The target is eukaryotic translation initiation factor 4 gamma 2-like isoform X2 from Styela clava, possibly a single domain of it: MDLTFDLYTDPGFIIVLVSCSLDHITKHSSLAEGIERTQNPLREIKEKERQLLVEIKPVLQKFLHDKPKLQLYALYAVQVFCCNKEFPKGLLLRLFKGLYEEDVVDGRLTMCGRKMLMNSIVERGRHCFR

The starting design is an 81-residue minibinder: MLTPRELARPTIAQAASMLRALGLSPEETRRELDRLRREVSRLLERAGEMSPPEFRRELRALAYEIAADAARRVIRRISRR

Predicted structure:
């Protein structure tokens, strides 16, 4: 796919947009200083996580609305983000669920993203299994 | 195949559209586009030293970085309520 003139649908931009959003959301909630990635965060922390996602969702929707291929890249970006943070407890599923419940991505795509993630992790034998 | 200048124009126009979609004001968009135009002008001065694919990659990288920087700023601003 040649995207020389189509920055709107550039997968690289979507990955940056989503990664930047997740970094902001989690730094101010579930990955804030003093919260260990191996712990299930307190309910109030998870509520803050979702509140921040709701505040950001209009921007995400402007680029992802009705674009299933870009929505899949967004879910991939969530996967990569969580992997880079060594899969903080429950984070991936909460973010997938949040994106679905806030109508940023189609629910069918979150099922595909979870399957793709699980297969990739198993095949690579990385500590991300944990 | 488009010349460097012919490729630069639509790329800048697309960046402008993306900046507005991100929610930058008209004035913020103008400032970012002026910065992009300056970077593109510097790139055009070097276009003769590049293959067409190299020029395209550099041009896309410039426009991409402007949009990415704007996205980071907008995201931080939205969440600061």
């Amino acid at each position: 796919m040649d995207l020389t003139f189509d920055l709107y649908t550039d997968p690289g931009f979507i990955i940056v947009l989503v990664s930047c959003s997740l970094d902001h959301i989690t730094k101010h909630s579930s990955l804030a200083e003093g919260i260990e990635r191996t712990q299930n965060p307190l309910r109030e922390i998870k509520e803050k996580e979702r509140q921040l996602l709701v505040e950001i969702k209009p921007v995400l929707q402007k680029f992802l609305h009705d674009k299933p291929k870009l929505q899949l890249y967004a879910l991939y970006a969530v996967q990569v983000f969580c992997c880079n943070k060594e899969f903080p407890k429950g984070l991936l599923l909460r973010l997938f669920k949040g994106l679905y419940e806030e109508d940023v991505v189609d629910g069918r795509l979150t099922m595909c993203g979870r399957k793709m993630l699980m297969n990739s992790i198993v095949e690579r034998g990385r500590h991300c299994f944990r | 195949m488009l010349t460097p200048r012919e490729l630069a124009r639509p790329t800048i126009a697309q960046a402008a559209s993306m900046l507005r979609a991100l929610g930058l004001s008209p004035e913020e968009t103008r400032r970012e586009l002026d910065r992009l135009r300056r970077e593109v002008s510097r790139l055009l001065e070097r276009a003769g030293e590049m293959s067409p694919p190299e020029f395209r990659r550099e041009l896309r990288a410039l426009a991409y970085e402007i949009a990415a920087d704007a996205a980071r700023r907008v995201i931080r601003r939205i969440s600061r309520r």

The site spans the target's N-terminal loop, a helical stretch from Gly12 to His28, and another from Leu52 to Phe63. The binder's first helix meets the loop and target Phe13 and Phe63, while its third runs past target Val16, Cys20 and His24. All structures and binding effects here are predictions from computer models, not measurements. Each mutant alters the working design, the best binder so far.

Predicted binding, given p.Ile75Glu, drops sharply. In the binder's third helix, Ile75 rests against target Cys20, His24 and Ile56. The mutant has no reliable pose, plausibly because a charge is costly in this partly nonpolar pocket.

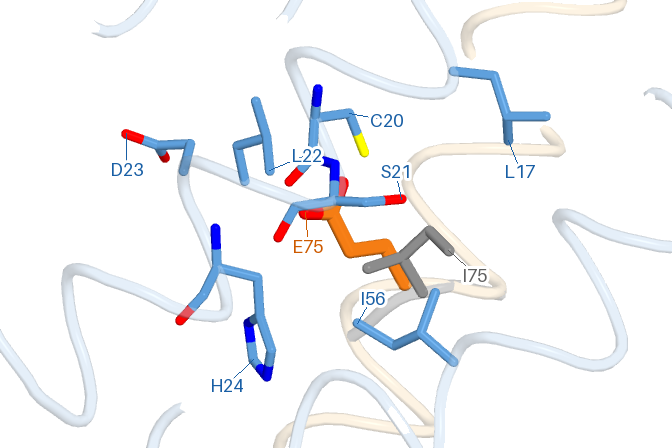
Close-up of p.Ile75Glu laid onto the earlier pose near target Cys20, His24 and Ile56, with the old side chain gray, the new orange and target residues blue. Dashes in these pictures mark polar contacts in a single prediction; only those that persist from model to model count as bonds in the text.

The thing to know about p.Ala21Arg/p.Ile75Val is that it weakens the modelled interaction. Arg21, in the first helix, adds contacts with target Lys62, but the shorter Val75 no longer reaches target Cys20, and binder Ser17 leaves target Tyr8. Either substitution could be responsible.

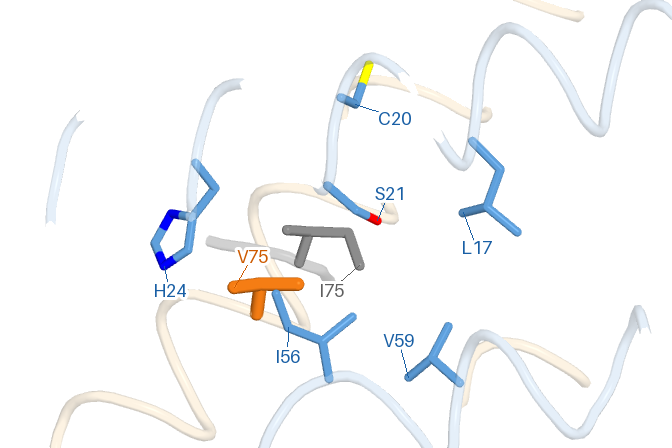
Position 75 after p.Ile75Val, near target Cys20, His24 and Ile56.

The predicted grip of p.Leu22Trp/p.Arg56Gln loosens. Trp22 keeps leucine's contacts with target Phe13 and Phe63 and adds Leu17, while Gln56, like the arginine, only grazes the target's loop. Binder Ala21 and Tyr64 lose contact with those phenylalanines, so the bulky ring may crowd its neighbours.

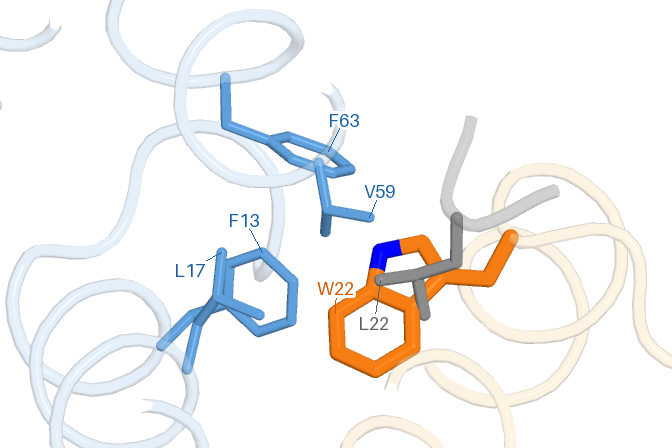
The p.Leu22Trp substitution beside target Phe13, Leu17 and Phe63.

On this prediction, p.Arg76Gln/p.Arg81Asn would make binding little different. Position 76 brushes target His24 either way, and the terminal position 81 has no lasting contact, so neither arginine appears essential.

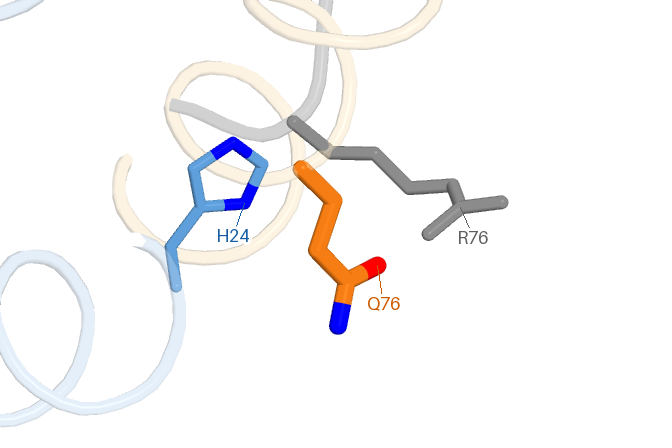
The p.Arg76Gln substitution next to target His24.

When p.Leu2Ile is introduced, computed binding is essentially unchanged. The binder's N-terminal tail gains a contact with target Leu3, while binder Ala21 loses a hydrogen bond to target Lys62. The starting sequence remains the working design.

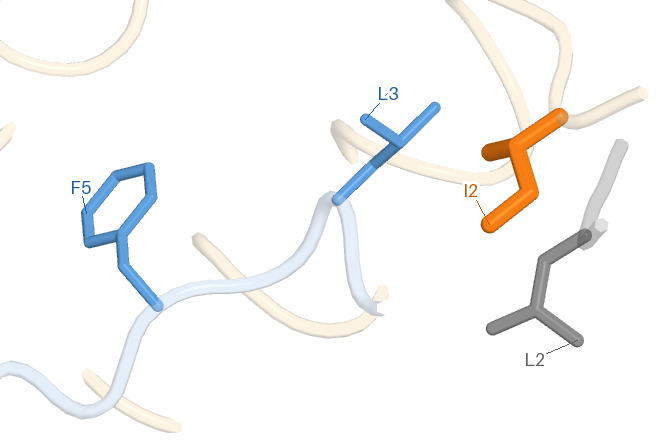
The p.Leu2Ile substitution near target Leu3 and Phe5.

With p.Tyr64Ala/p.Arg72Tyr, predicted binding drops. Binder Tyr64 covers target Gly12, Phe13 and Val16 and hydrogen-bonds to the Gly12 backbone, all of which alanine gives up. Position 72 touches target Cys20 either way, making the lost ring the likelier cause.

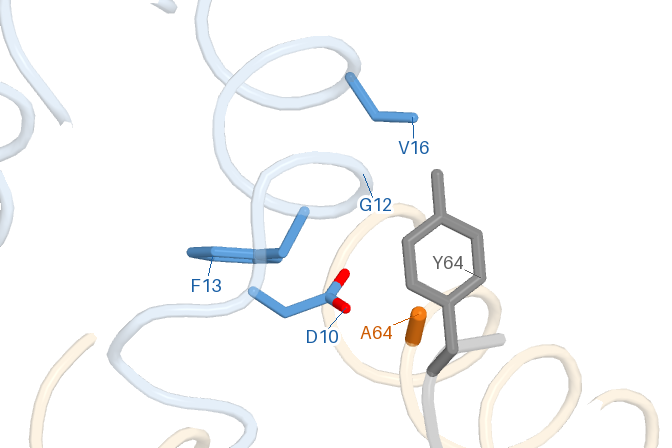
The p.Tyr64Ala substitution by target Gly12, Phe13 and Val16.

The pair p.Ala71Glu/p.Ile78Tyr greatly weakens the modelled interaction and leaves no dependable pose. Binder Ala71 faces target Phe13, Leu17 and Cys20, a greasy surface ill suited to glutamate. A bulkier replacement for Ile78, which lies against target Glu55, may also contribute.

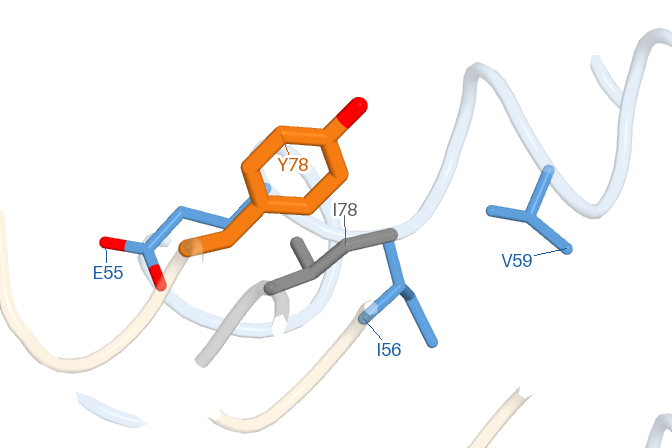
The p.Ile78Tyr substitution near target Glu55, Ile56 and Val59.

For p.Ala68Met/p.Arg72Ile, the predicted grip loosens severely, and the binder cannot be placed with confidence. Its Ala68 skims target Phe13 and Val16, and its Arg72 lies on target Cys20. Methionine may not fit, though the two effects cannot be separated.

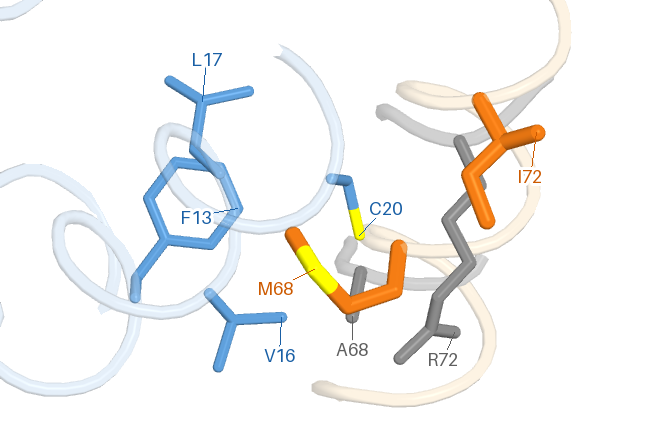
The p.Ala68Met/p.Arg72Ile pair facing target Phe13, Val16 and Cys20.

By the model, p.Leu7Ile/p.Ile75Ala would make binding far weaker, again without a trustworthy pose. Binder Leu7 normally meets target Thr4. Isoleucine there is a conservative change, so suspicion falls on Ala75, too short to fill the pocket at target Cys20, His24 and Ile56.

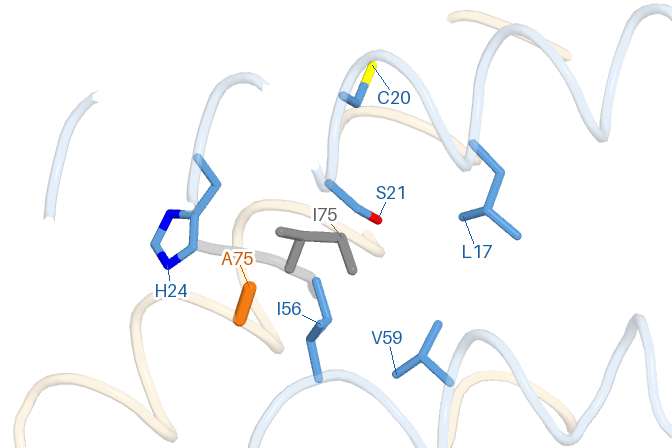
The p.Ile75Ala substitution near target Cys20, His24 and Ile56.

When p.Glu6Asp/p.Arg56Ala is introduced, predicted binding is greatly improved. Position 6 makes no steady contact before or after. Arg56 only grazes target Thr4, whereas Ala56 nestles against target Leu3, as binder Leu7 now does too. Binder Ala71 gains target Cys20, though Ser17 leaves target Tyr8. Removing the long side chain may let the target's loop settle closer, but neither substitution is tested alone. This mutant becomes the working design.

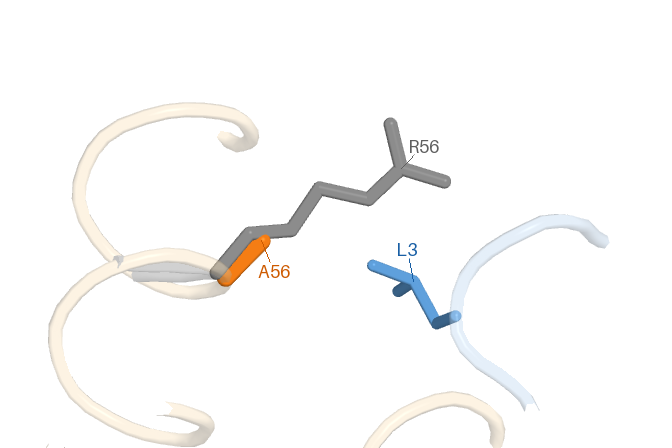
The p.Arg56Ala substitution beside target Leu3, with the old binder laid onto the new pose.

Computed binding, given p.Ala67Ser, drops. This third-helix position still touches target Phe13, but a hydroxyl probably suits the aromatic face less well. Binder Ser17 regains target Tyr8, while Tyr64 loses a hydrogen bond to target Asp10, Ala71 leaves target Cys20, and Ile75 leaves target Ser21.

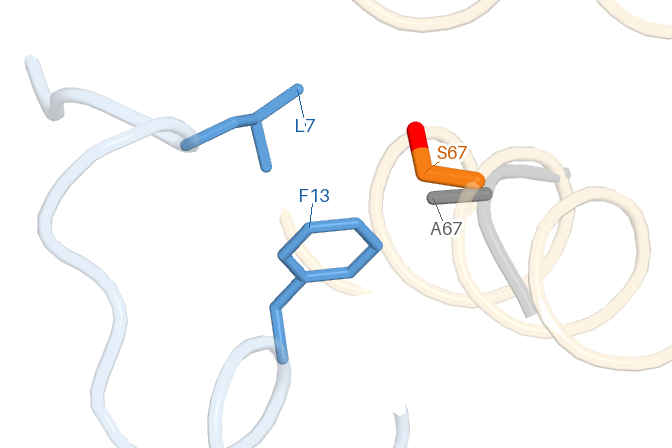
The p.Ala67Ser substitution near target Leu7 and Phe13, with the old binder laid onto the new pose.

The combination p.Ala71Ile/p.Arg76Glu strengthens the predicted interaction. Where alanine presses only on target Cys20, Ile71 also covers Val16 and Leu17, probably filling spare hydrophobic space. Glu76 gives up arginine's light touch on target His24, so its share is unclear. Binder Arg60 gains a hydrogen bond to the target Thr4 backbone, although some packing is lost elsewhere. Both substitutions join the working design.

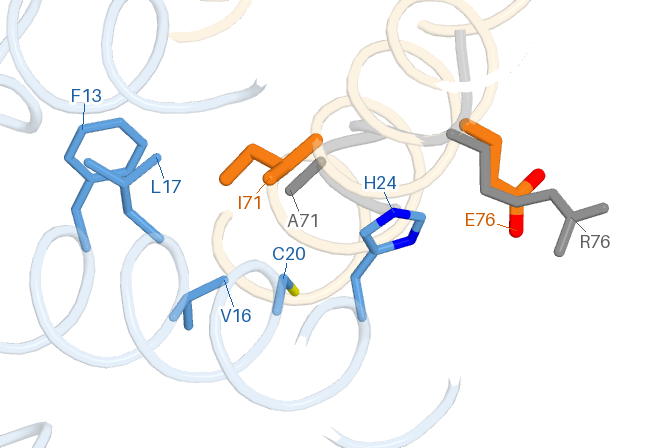
The p.Ala71Ile/p.Arg76Glu pair along target Val16, Leu17, Cys20 and His24.

The modelled grip of p.Ala68Ile loosens greatly. Isoleucine presses on target Val16, which alanine only skims, but binder Tyr64 loses that same residue, Arg72 leaves target Cys20, and the new Arg60 hydrogen bond disappears. As the earlier methionine also suggests, bulk here may wedge the helices apart.

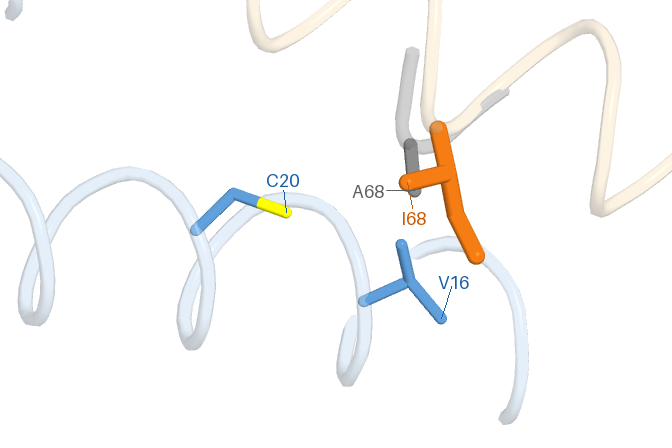
The p.Ala68Ile substitution opposite target Val16 and Cys20.

On this prediction, p.Ile71Leu would leave binding about the same. Both side chains cover target Val16, Leu17 and Cys20, suggesting that size and hydrophobicity matter more than branching. The working design keeps Ile71.

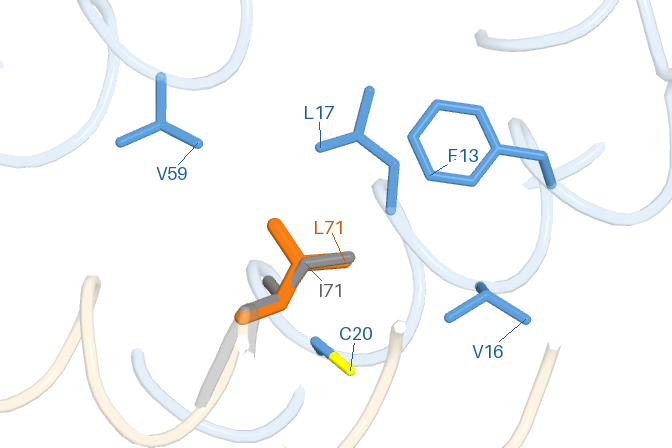
The p.Ile71Leu substitution against target Val16, Leu17 and Cys20.

When p.Ala56Val/p.Ile71Lys is introduced, predicted binding is severely weakened and no credible pose emerges. Lys71 would bring a charge to the nonpolar patch around target Leu17, echoing the earlier glutamate, and Val56 adds bulk beside target Leu3. Either could do harm.

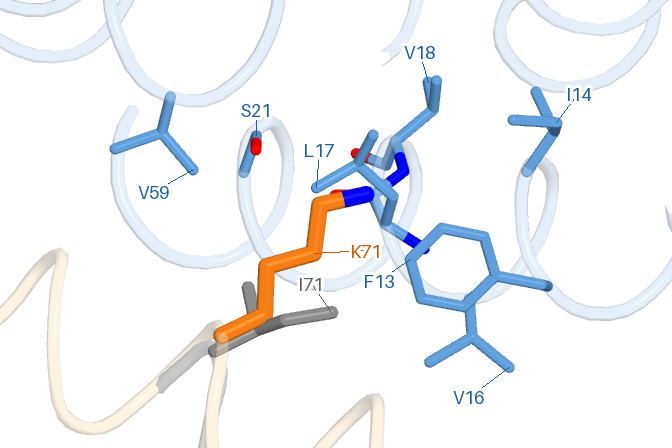
The p.Ile71Lys substitution laid onto the earlier pose near target Phe13, Val16 and Leu17.

Expected binding, given p.Ala56Leu, drops. Alanine sits against target Leu3, but leucine makes no stable contact at all. This single change suggests that the position benefits from smallness more than from hydrophobic surface.

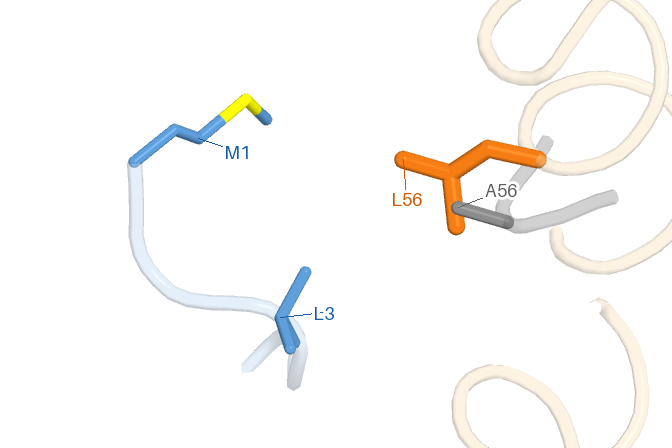
The p.Ala56Leu substitution near target Met1 and Leu3.

The substitution p.Ile75Leu strengthens the predicted interaction. Leucine keeps isoleucine's contacts with target Ser21, His24 and Ile56 and also reaches Val59, while binder Glu76 gains a hydrogen bond to target His28. With the volume unchanged, branching farther from the backbone seems to fit this pocket better. The substitution is kept.

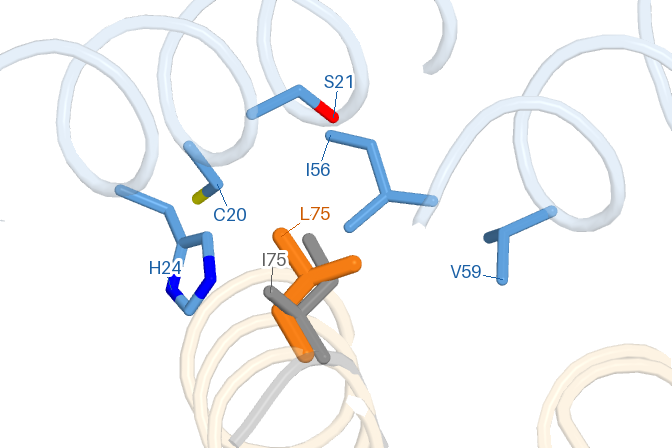
The p.Ile75Leu substitution among target Ser21, His24, Ile56 and Val59.

The best design overall, predicted to bind far better than the start and with a confidently modelled interface, is p.Glu6Asp/p.Arg56Ala/p.Ala71Ile/p.Ile75Leu/p.Arg76Glu: MLTPRDLARPTIAQAASMLRALGLSPEETRRELDRLRREVSRLLERAGEMSPPEFARELRALAYEIAADAIRRVLERISRR

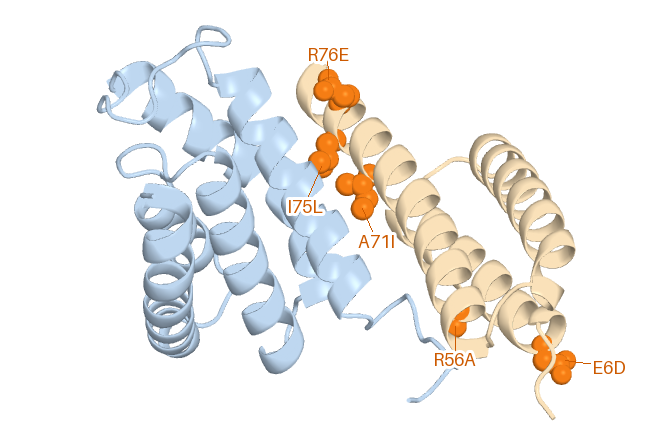
The final complex, with the target pale blue, the binder pale orange and side chains that differ from the start as orange spheres.

The predictions favor a third helix that offers this target large nonpolar side chains interspersed with small ones. They point to isoleucine or leucine at binder position 71 over target Leu17 and Cys20, leucine at 75 between target His24, Ile56 and Val59, and Tyr64 across target Gly12, Phe13 and Val16. Alanine is preferred at 56, 67 and 68.

Polar contacts border this core in the final model, though their individual worth is untested. Binder Gln14 and Arg60 hydrogen-bond to the backbone of the target's loop, Ser79 bonds to target His24 and Glu55, and Glu76 forms a salt bridge with target Lys27.

The models argue against charge at 71 or 75, a shorter side chain at 75, a hydroxyl at 67, and bulk at 56, 68 and possibly 22, although several of these lessons rest on paired substitutions. A larger side chain appears to help only where the target leaves room and neighbouring contacts largely survive.